Designing an antibody Fv against a Ferriphaselus tail assembly chaperone

The target is the Ferriphaselus tail assembly chaperone, possibly just one domain of it: MINGKTITLSGREFVAPPVNWATFKQFKVEFAQIQQGTWTPDFDVMGSIILQALQRNYPELTEAELGKLLDIANIGIAFSAVMNASGFEDRAPGEAPAAVSPSTGTN

The starting Fv, with heavy (H:) and light (L:) chains each numbered sequentially: VH: QVQLQESGPELVKPGASVKISCKASGYSFTNSFMSWVKQSNGKSLEWIGIIFPRNGNINYNQKFKGKATLTVDQASSTAYMQLNSLTSEDSAVYYCVRLDMFWSQKAYWGQGTTLTVSS VL: DIVLTQSPSSIYASLGERVTLTCKASQDIQGFLNWFQQKPGKSPKTLIYRAVVLMDGVPSRFSGGGSGQDYSLTISSLEFEDIGIYYCLQAKNNRWTFGGGTRLEIK

Modelled complex:
């Protein structure tokens, strides 16, 4: 198991590792935009990056299975964990990672 | 805890310039965005622009290009907005607003800086 | 630019009443929407980010909903301290736009 950030998606726990070189190359434009602060977020891109990172630790995880676990409320936290593990995001002292659960207090 | 401390109220004459500061604490200054917002008459909200402190990249609202200049000082975790060629139409409350990250987009508001342009 | 249209422009409601505000985007914003409240003479306070996620310390009577182009804010039981103006904000592409606001008053 590759070291990474622990996340919980719809009640299921994962260790989110860094993206590998293949994923970095595939999304090099998007990673460059993220680094430059010009990226426009896109759920399909985010979901694909999350899937490829998680598949490093969970090789049998499918796109369909992940699609049932991700939602509008938690996809940002999952993506943040992958980006943090990949060195694109630092935490300020005392700032805790947001606890992720599916939003159950909304419609 | 995220804190944004803006500089105090400004009373200035038409034609002058002013530089408003926003000192940030409680988060990674270089991994978040700083946006600036104008509020006129306690109602009308207008986005001025956004700066990425890591590299100083800026996206301006076209209306404010030439009026506003956004800068940062990473060493002091401070964002600045300079307003040029002031007129009475620039009298407003100006907010700095930290945007967490692209994908979470938590917005944290400063307390506001009141600018009064009067002859 | 992405136009946000809030409705209604004003609400007059009784204490304990369920109140719903809407915000319609001119294009799909994939839930990259904030709701914030501004009380007279005070700075804005974010209530909800990512369309559905409550900020810490926001009462659970507030909830967000919607997706795509159509979003809503609901107050399940109106309290006196809820008087103020509510705005939606989208920041999907690092070009922010605001709704025109909905003024909430007790009748």
């Amino acid at each position: 198991m590759i070291n990474g950030k622990t996340i919980t998606l719809s009640g299921r726990e994962f260790v989110a590792p860094p993206v590998n070189w293949a994923t970095f190359k595939q999304f090099k434009v998007e990673f460059a935009q993220i680094q430059q602060g010009t990226w426009t977020p896109d759920f399909d891109v985010m979901g694909s990056i999350i899937l490829q990172a998680l598949q490093r630790n969970y090789p049998e995880l499918t796109e369909a299975e992940l699609g049932k676990l991700l939602d509008i409320a938690n996809i940002g936290i999952a993506f943040s964990a992958v980006m943090n593990a990949s060195g694109f995001e630092d935490r300020a002292p005392g700032e805790a990672p947001a606890a992720v659960s599916p939003s159950t207090g909304t419609n | 805890q995220v804190q944004l401390q803006e500089s105090g109220p400004e009373l200035v004459k038409p034609g002058a310039s002013v530089k408003i500061s926003c000192k940030a604490s409680g988060y990674s200054f270089t991994n978040s965005f700083m946006s600036w917002v104008k509020q006129s008459n306690g109602k009308s909200l207008e986005w001025i622009g956004i700066i990425f402190p890591r590299n100083g990249n800026i996206n301006y609202n076209q209306k404010f290009k030439g009026k506003a200049t956004l800068t940062v000082d990473q060493a002091s975790s401070t964002a600045y907005m300079q307003l040029n060629s002031l007129t009475s139409e620039d009298s407003a409350v100006y907010y700095c607003v930290r945007l967490d990250m692209f994908w979470s987009q938590k917005a944290y508001w400063g307390q506001g800086t009141t600018l009064t342009v009067s002859s | 630019d992405i136009v946000l249209t809030q409705s209604p422009s004003s609400i007059y409601a009784s204490l304990g009443e369920r109140v719903t505000l809407t915000c319609k985007a001119s294009q799909d914003i994939q839930g990259f929407l904030n709701w914030f409240q501004q009380k007279p003479g005070k700075s804005p306070k974010t209530l909800i980010y990512r369309a559905v996620v409550l900020m810490d310390g926001v009462p659970s009577r507030f909830s967000g909903g919607g997706s795509g182009q159509d979003y809503s804010l609901t107050i399940s039981s109106l309290e006196f301290e809820d008087i103020g103006i509510y705005y939606c904000l989208q920041a999907k592409n690092n070009r922010w736009t605001f709704g025109g606001g909905t003024r909430l008053e007790i009748k």

All structures and binding effects here are computed, so however reasonable they look, they are predictions and not measurements.

The first mutant is H:F33Q/L:N94R. H:F33, in CDR-H1, rests against target G37, and L:N94, in CDR-L3, hydrogen bonds to that glycine's backbone. The pair is predicted to improve binding greatly and becomes the running best. H:Q33 now hydrogen bonds to the G37 backbone, while L:R94 keeps its own bond and also lies against target G37 and T38. Glycine leaves its backbone accessible, which probably suits polar partners, though neither change can be credited alone. Elsewhere, H:R54 gains a bond to the backbone of target Q35 and L:Q30 one to target D42, while H:N57 loses its bond to target Q36.

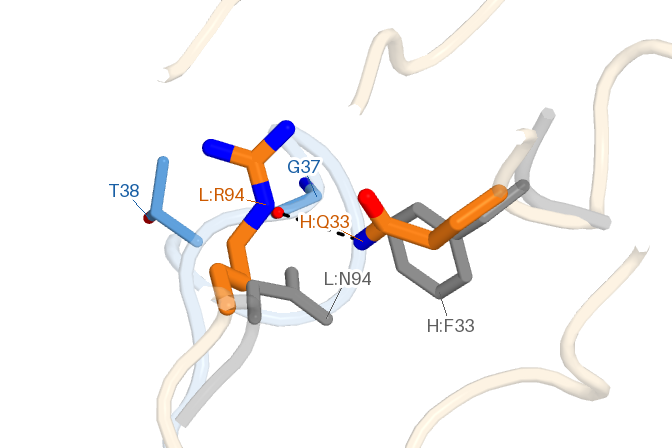
H:F33Q/L:N94R beside target G37 and T38, with old side chains gray, new ones orange and target residues blue. Here and below, any dashes link polar atoms that lie close in one sampled model; some don't hold up in repeat predictions, and the text doesn't count them.

Next comes H:T30Y, at a CDR-H1 threonine with no steady target contact. Affinity is expected to fall sharply, and the mutant has no reliable placement on the target. Contacts don't explain this, although a bulky ring might disturb the loop's shape.

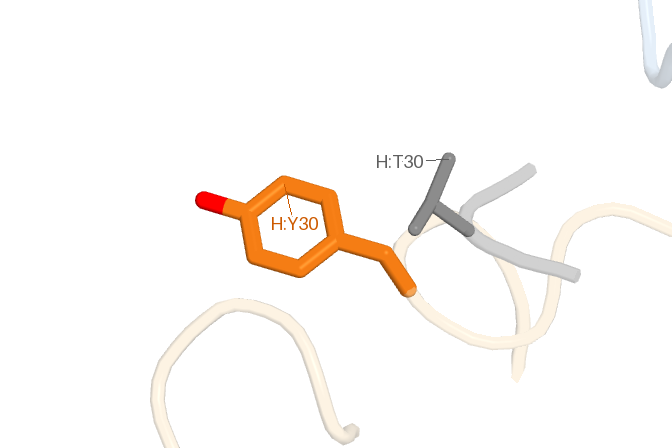
H:T30Y, with no target residue near enough to draw.

L:Q30E/L:G31V alters neighbors in CDR-L1. L:Q30 hydrogen bonds to target D42 and the backbone of F43, and leans on F43 too; L:G31 has no steady contact. Together they are predicted to impair binding severely. L:V31 reaches target F43 and I72, but L:E30 only grazes P41 and F43, and L:K92 loses its hold on target P41. Glutamate lacks glutamine's side-chain hydrogen bond donor and may be repelled by D42, though the valine could share the blame.

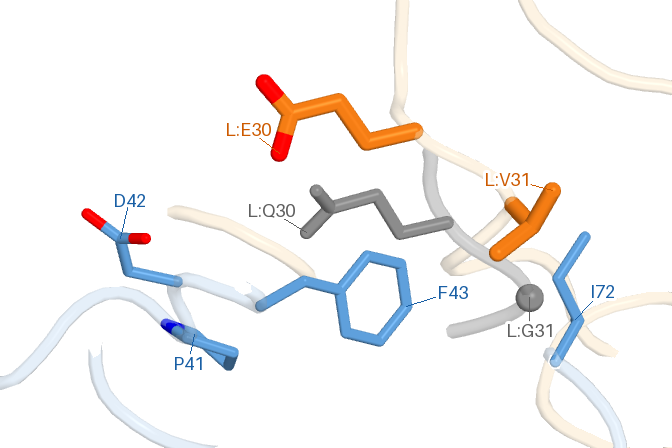
L:Q30E/L:G31V with target P41, D42, F43 and I72.

H:S28W/H:T30Y puts two aromatics into CDR-H1, where H:S28 touches target R91 and H:T30 has no regular partner. A large drop in affinity is expected, with no dependable binding arrangement. H:T30Y did as much alone, so this says little about tryptophan.

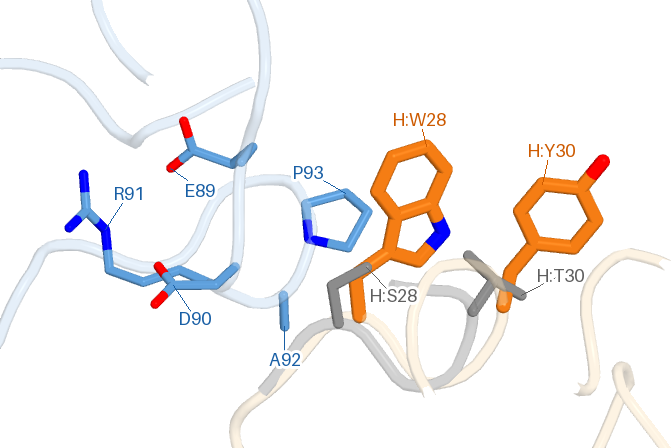
H:S28W/H:T30Y laid onto the earlier design's pose, near target E89 through P93.

H:F52Y adds a hydroxyl to the CDR-H2 ring that sits against target Q36 and G37. This is predicted to impair binding. The tyrosine touches the same residues, while the bond between L:Q30 and target D42 disappears. The local contacts give no clear cause; perhaps the hydroxyl is poorly accommodated and nudges the fit.

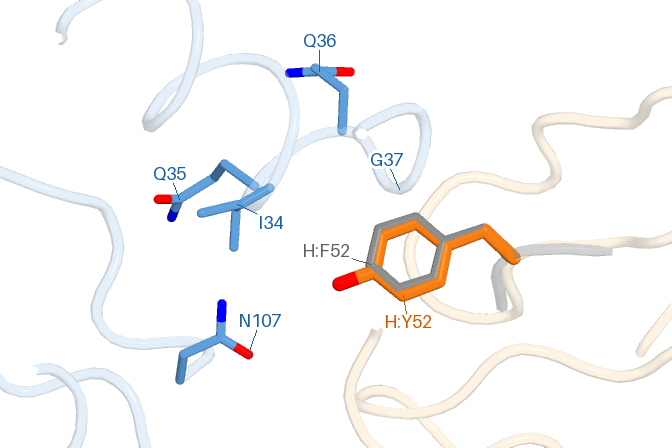
H:F52Y with target I34 through G37 and N107.

H:R54E reverses the charge of a CDR-H2 arginine that hydrogen bonds to both the side chain and backbone of target Q35. The change is expected to reduce affinity greatly, and no convincing complex emerges. Glutamate is shorter and cannot donate hydrogen bonds, so it presumably cannot hold Q35 in the same way.

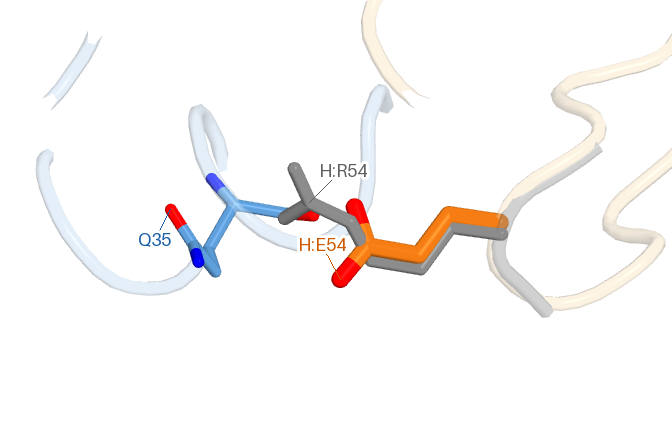
H:R54E next to target Q35.

L:Q30K places a lysine where glutamine engages target D42 and F43. Predicted binding is severely impaired, and the Fv's position becomes uncertain. A salt bridge to D42 looks attractive on paper, but this spot may depend more on the length and geometry of a neutral amide.

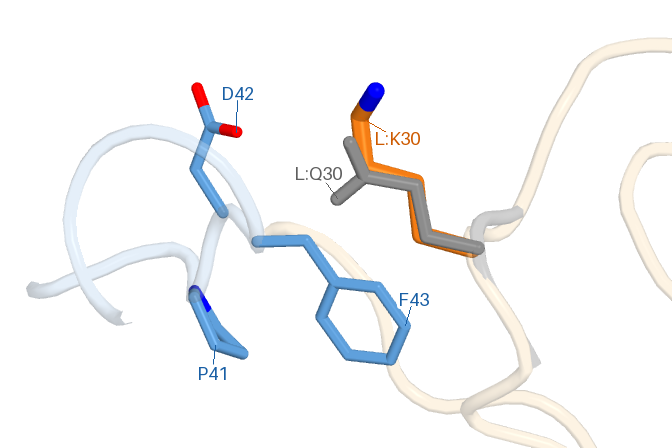
L:Q30K laid onto the earlier design's pose, beside target P41, D42 and F43.

H:R54Q swaps the arginine bonded to target Q35 for a neutral residue that can still donate hydrogen bonds. Expected affinity is much reduced. H:Q54 only brushes Q35, the Fv shifts, and L:Q30 loses its bond to target D42. Avoiding a negative charge is apparently not enough; arginine's reach or positive charge seems to matter.

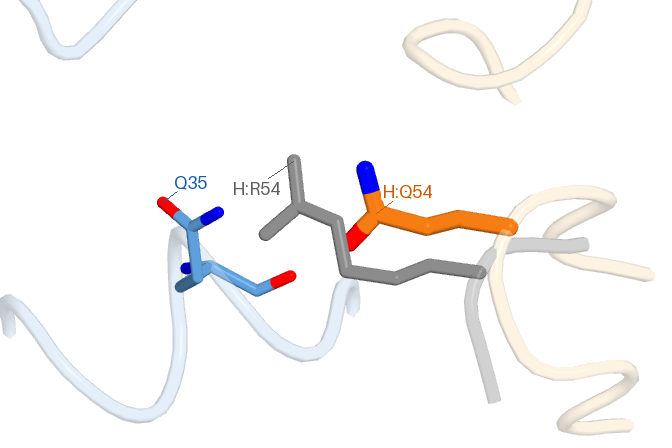
H:R54Q next to target Q35.

H:T30Y/H:F52Y combines changes at the noncontacting threonine and the ring against target Q36 and G37. The combination is predicted to impair binding heavily and yields no trustworthy placement. Each was unfavorable alone, and there is no sign that they compensate for each other.

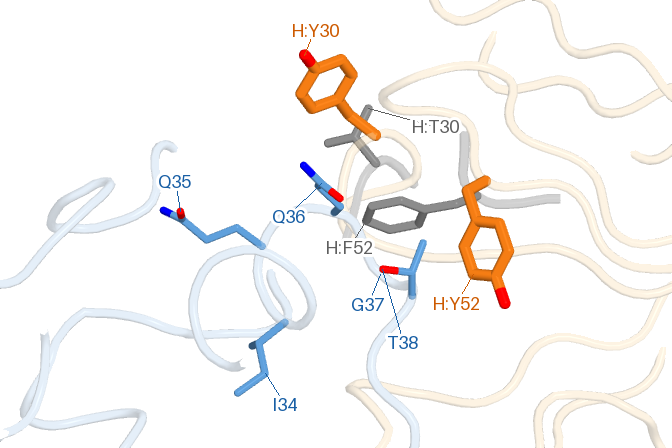
H:T30Y/H:F52Y with target I34 through T38.

H:Y27R replaces a CDR-H1 tyrosine that makes only glancing contact with target R91 and A92. It is expected to enhance affinity and is carried into the running best. H:R27 lies against R91. Arginines can stack despite their like charges, and the nearby acidic target residues D90 and E95 may make a positive charge welcome, though no salt bridge is seen. The gain comes despite the loss of the bonds from H:R54 to the Q35 backbone and from L:Q30 to D42, and of L:F32's contact with F43.

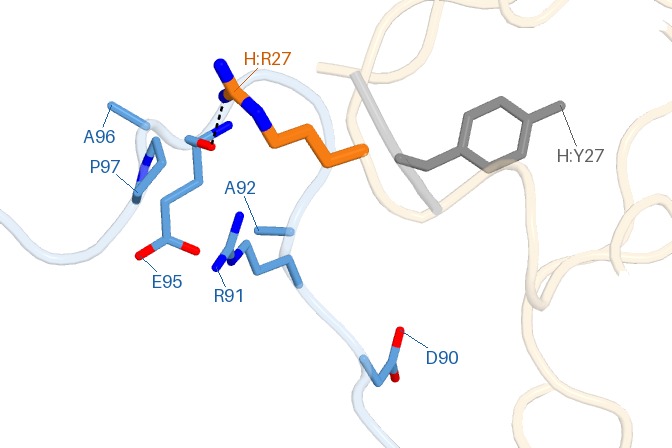
H:Y27R with target D90, R91, A92, E95, A96 and P97.

On that background, H:F52M trades the ring against target Q36 and G37 for a flexible hydrophobic chain. The prediction is strongly impaired binding, with no well-defined complex. Taken with the tyrosine result, this suggests a preference for a flat, wholly nonpolar ring.

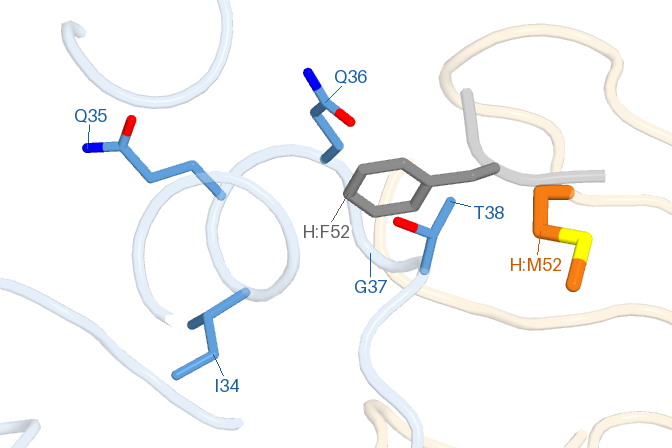
H:F52M with target I34 through T38.

H:R27S/L:F32L shrinks the arginine against target R91 and the CDR-L1 phenylalanine against target P41. Affinity is expected to drop steeply, and the mutant cannot be placed with confidence. Serine probably falls short of R91, and leucine lacks the aromatic face that suits proline, but their effects can't be separated.

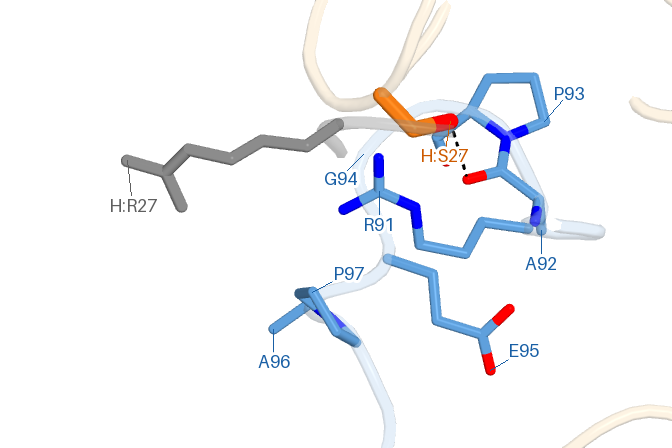
H:R27S with target R91 through P97.

L:G31S/L:N93L changes two residues at the edge of contact, L:G31 near target I72 and L:N93 near target T40. The pair is predicted to impair binding greatly, again without a reliable arrangement. Such faint contacts don't explain it. Both mutants that replace L:G31 fare badly, so the loop may need glycine, but each carries a second change.

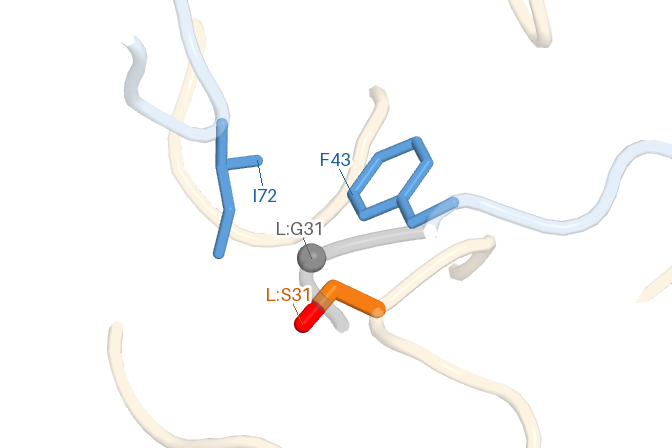
L:G31S with target F43 and I72.

H:R54Y puts an aromatic in place of the arginine, which by now only skims target Q35. This is expected to reduce affinity substantially, and where the Fv sits is unclear. So light a contact hardly accounts for the loss. All three replacements remove a positive charge, which may matter beyond any direct bond.

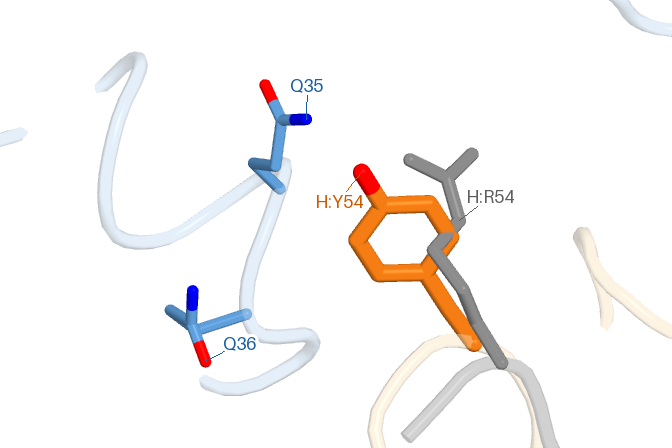
H:R54Y laid onto the earlier design's pose, near target Q35 and Q36.

L:Q30K is now tried with H:R27 present. Here the glutamine rests on target D42 and F43 and bonds to the F43 backbone. Once more the lysine is predicted to impair binding severely and leaves no credible placement, supporting the idea that the amide fits better than a charged group.

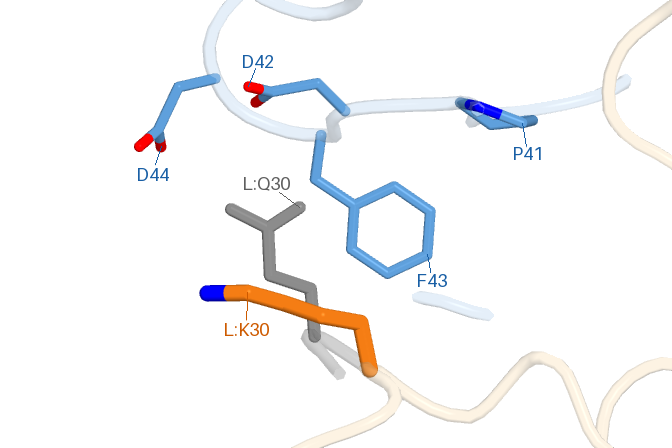
L:Q30K with target P41 through D44.

The best design overall carries H:Y27R/H:F33Q/L:N94R. It is predicted to bind much better than the start, although its modelled interface is only moderately certain.

Its sequence is: VH: QVQLQESGPELVKPGASVKISCKASGRSFTNSQMSWVKQSNGKSLEWIGIIFPRNGNINYNQKFKGKATLTVDQASSTAYMQLNSLTSEDSAVYYCVRLDMFWSQKAYWGQGTTLTVSS VL: DIVLTQSPSSIYASLGERVTLTCKASQDIQGFLNWFQQKPGKSPKTLIYRAVVLMDGVPSRFSGGGSGQDYSLTISSLEFEDIGIYYCLQAKNRRWTFGGGTRLEIK

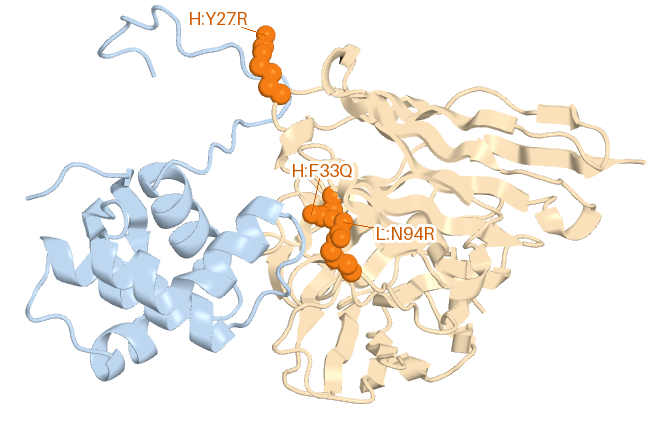
The final complex, with the target pale blue, the binder pale orange and side chains that differ from the start as orange spheres.

For this target, the predictions favor hydrogen bond donors aimed at exposed backbone: H:Q33 and L:R94 at target G37, H:N55 at Q36, L:K92 at P41, L:Q30 at F43, and L:R50 at I72 and A73. Hydrophobic contact comes from H:W103 against target W39, M46, F79, S80 and M83, H:F102 against G37, W39 and P41, and L:V52 and L:V53 at A73. Of these positions, only H:33, L:94 and L:30 were varied, so the rest are supported by modelled contacts alone.

The predictions also favor arginine at H:27 beside target R91, arginine at H:54 near Q35, phenylalanine at H:52 over Q36 and G37, and a neutral glutamine at L:30. They argue against tyrosine at H:30, tyrosine or methionine at H:52, glutamate, glutamine or tyrosine at H:54, and lysine at L:30. Glutamate at L:30 and replacements of L:G31, L:F32 or L:N93 also look risky, though they were tried only in pairs.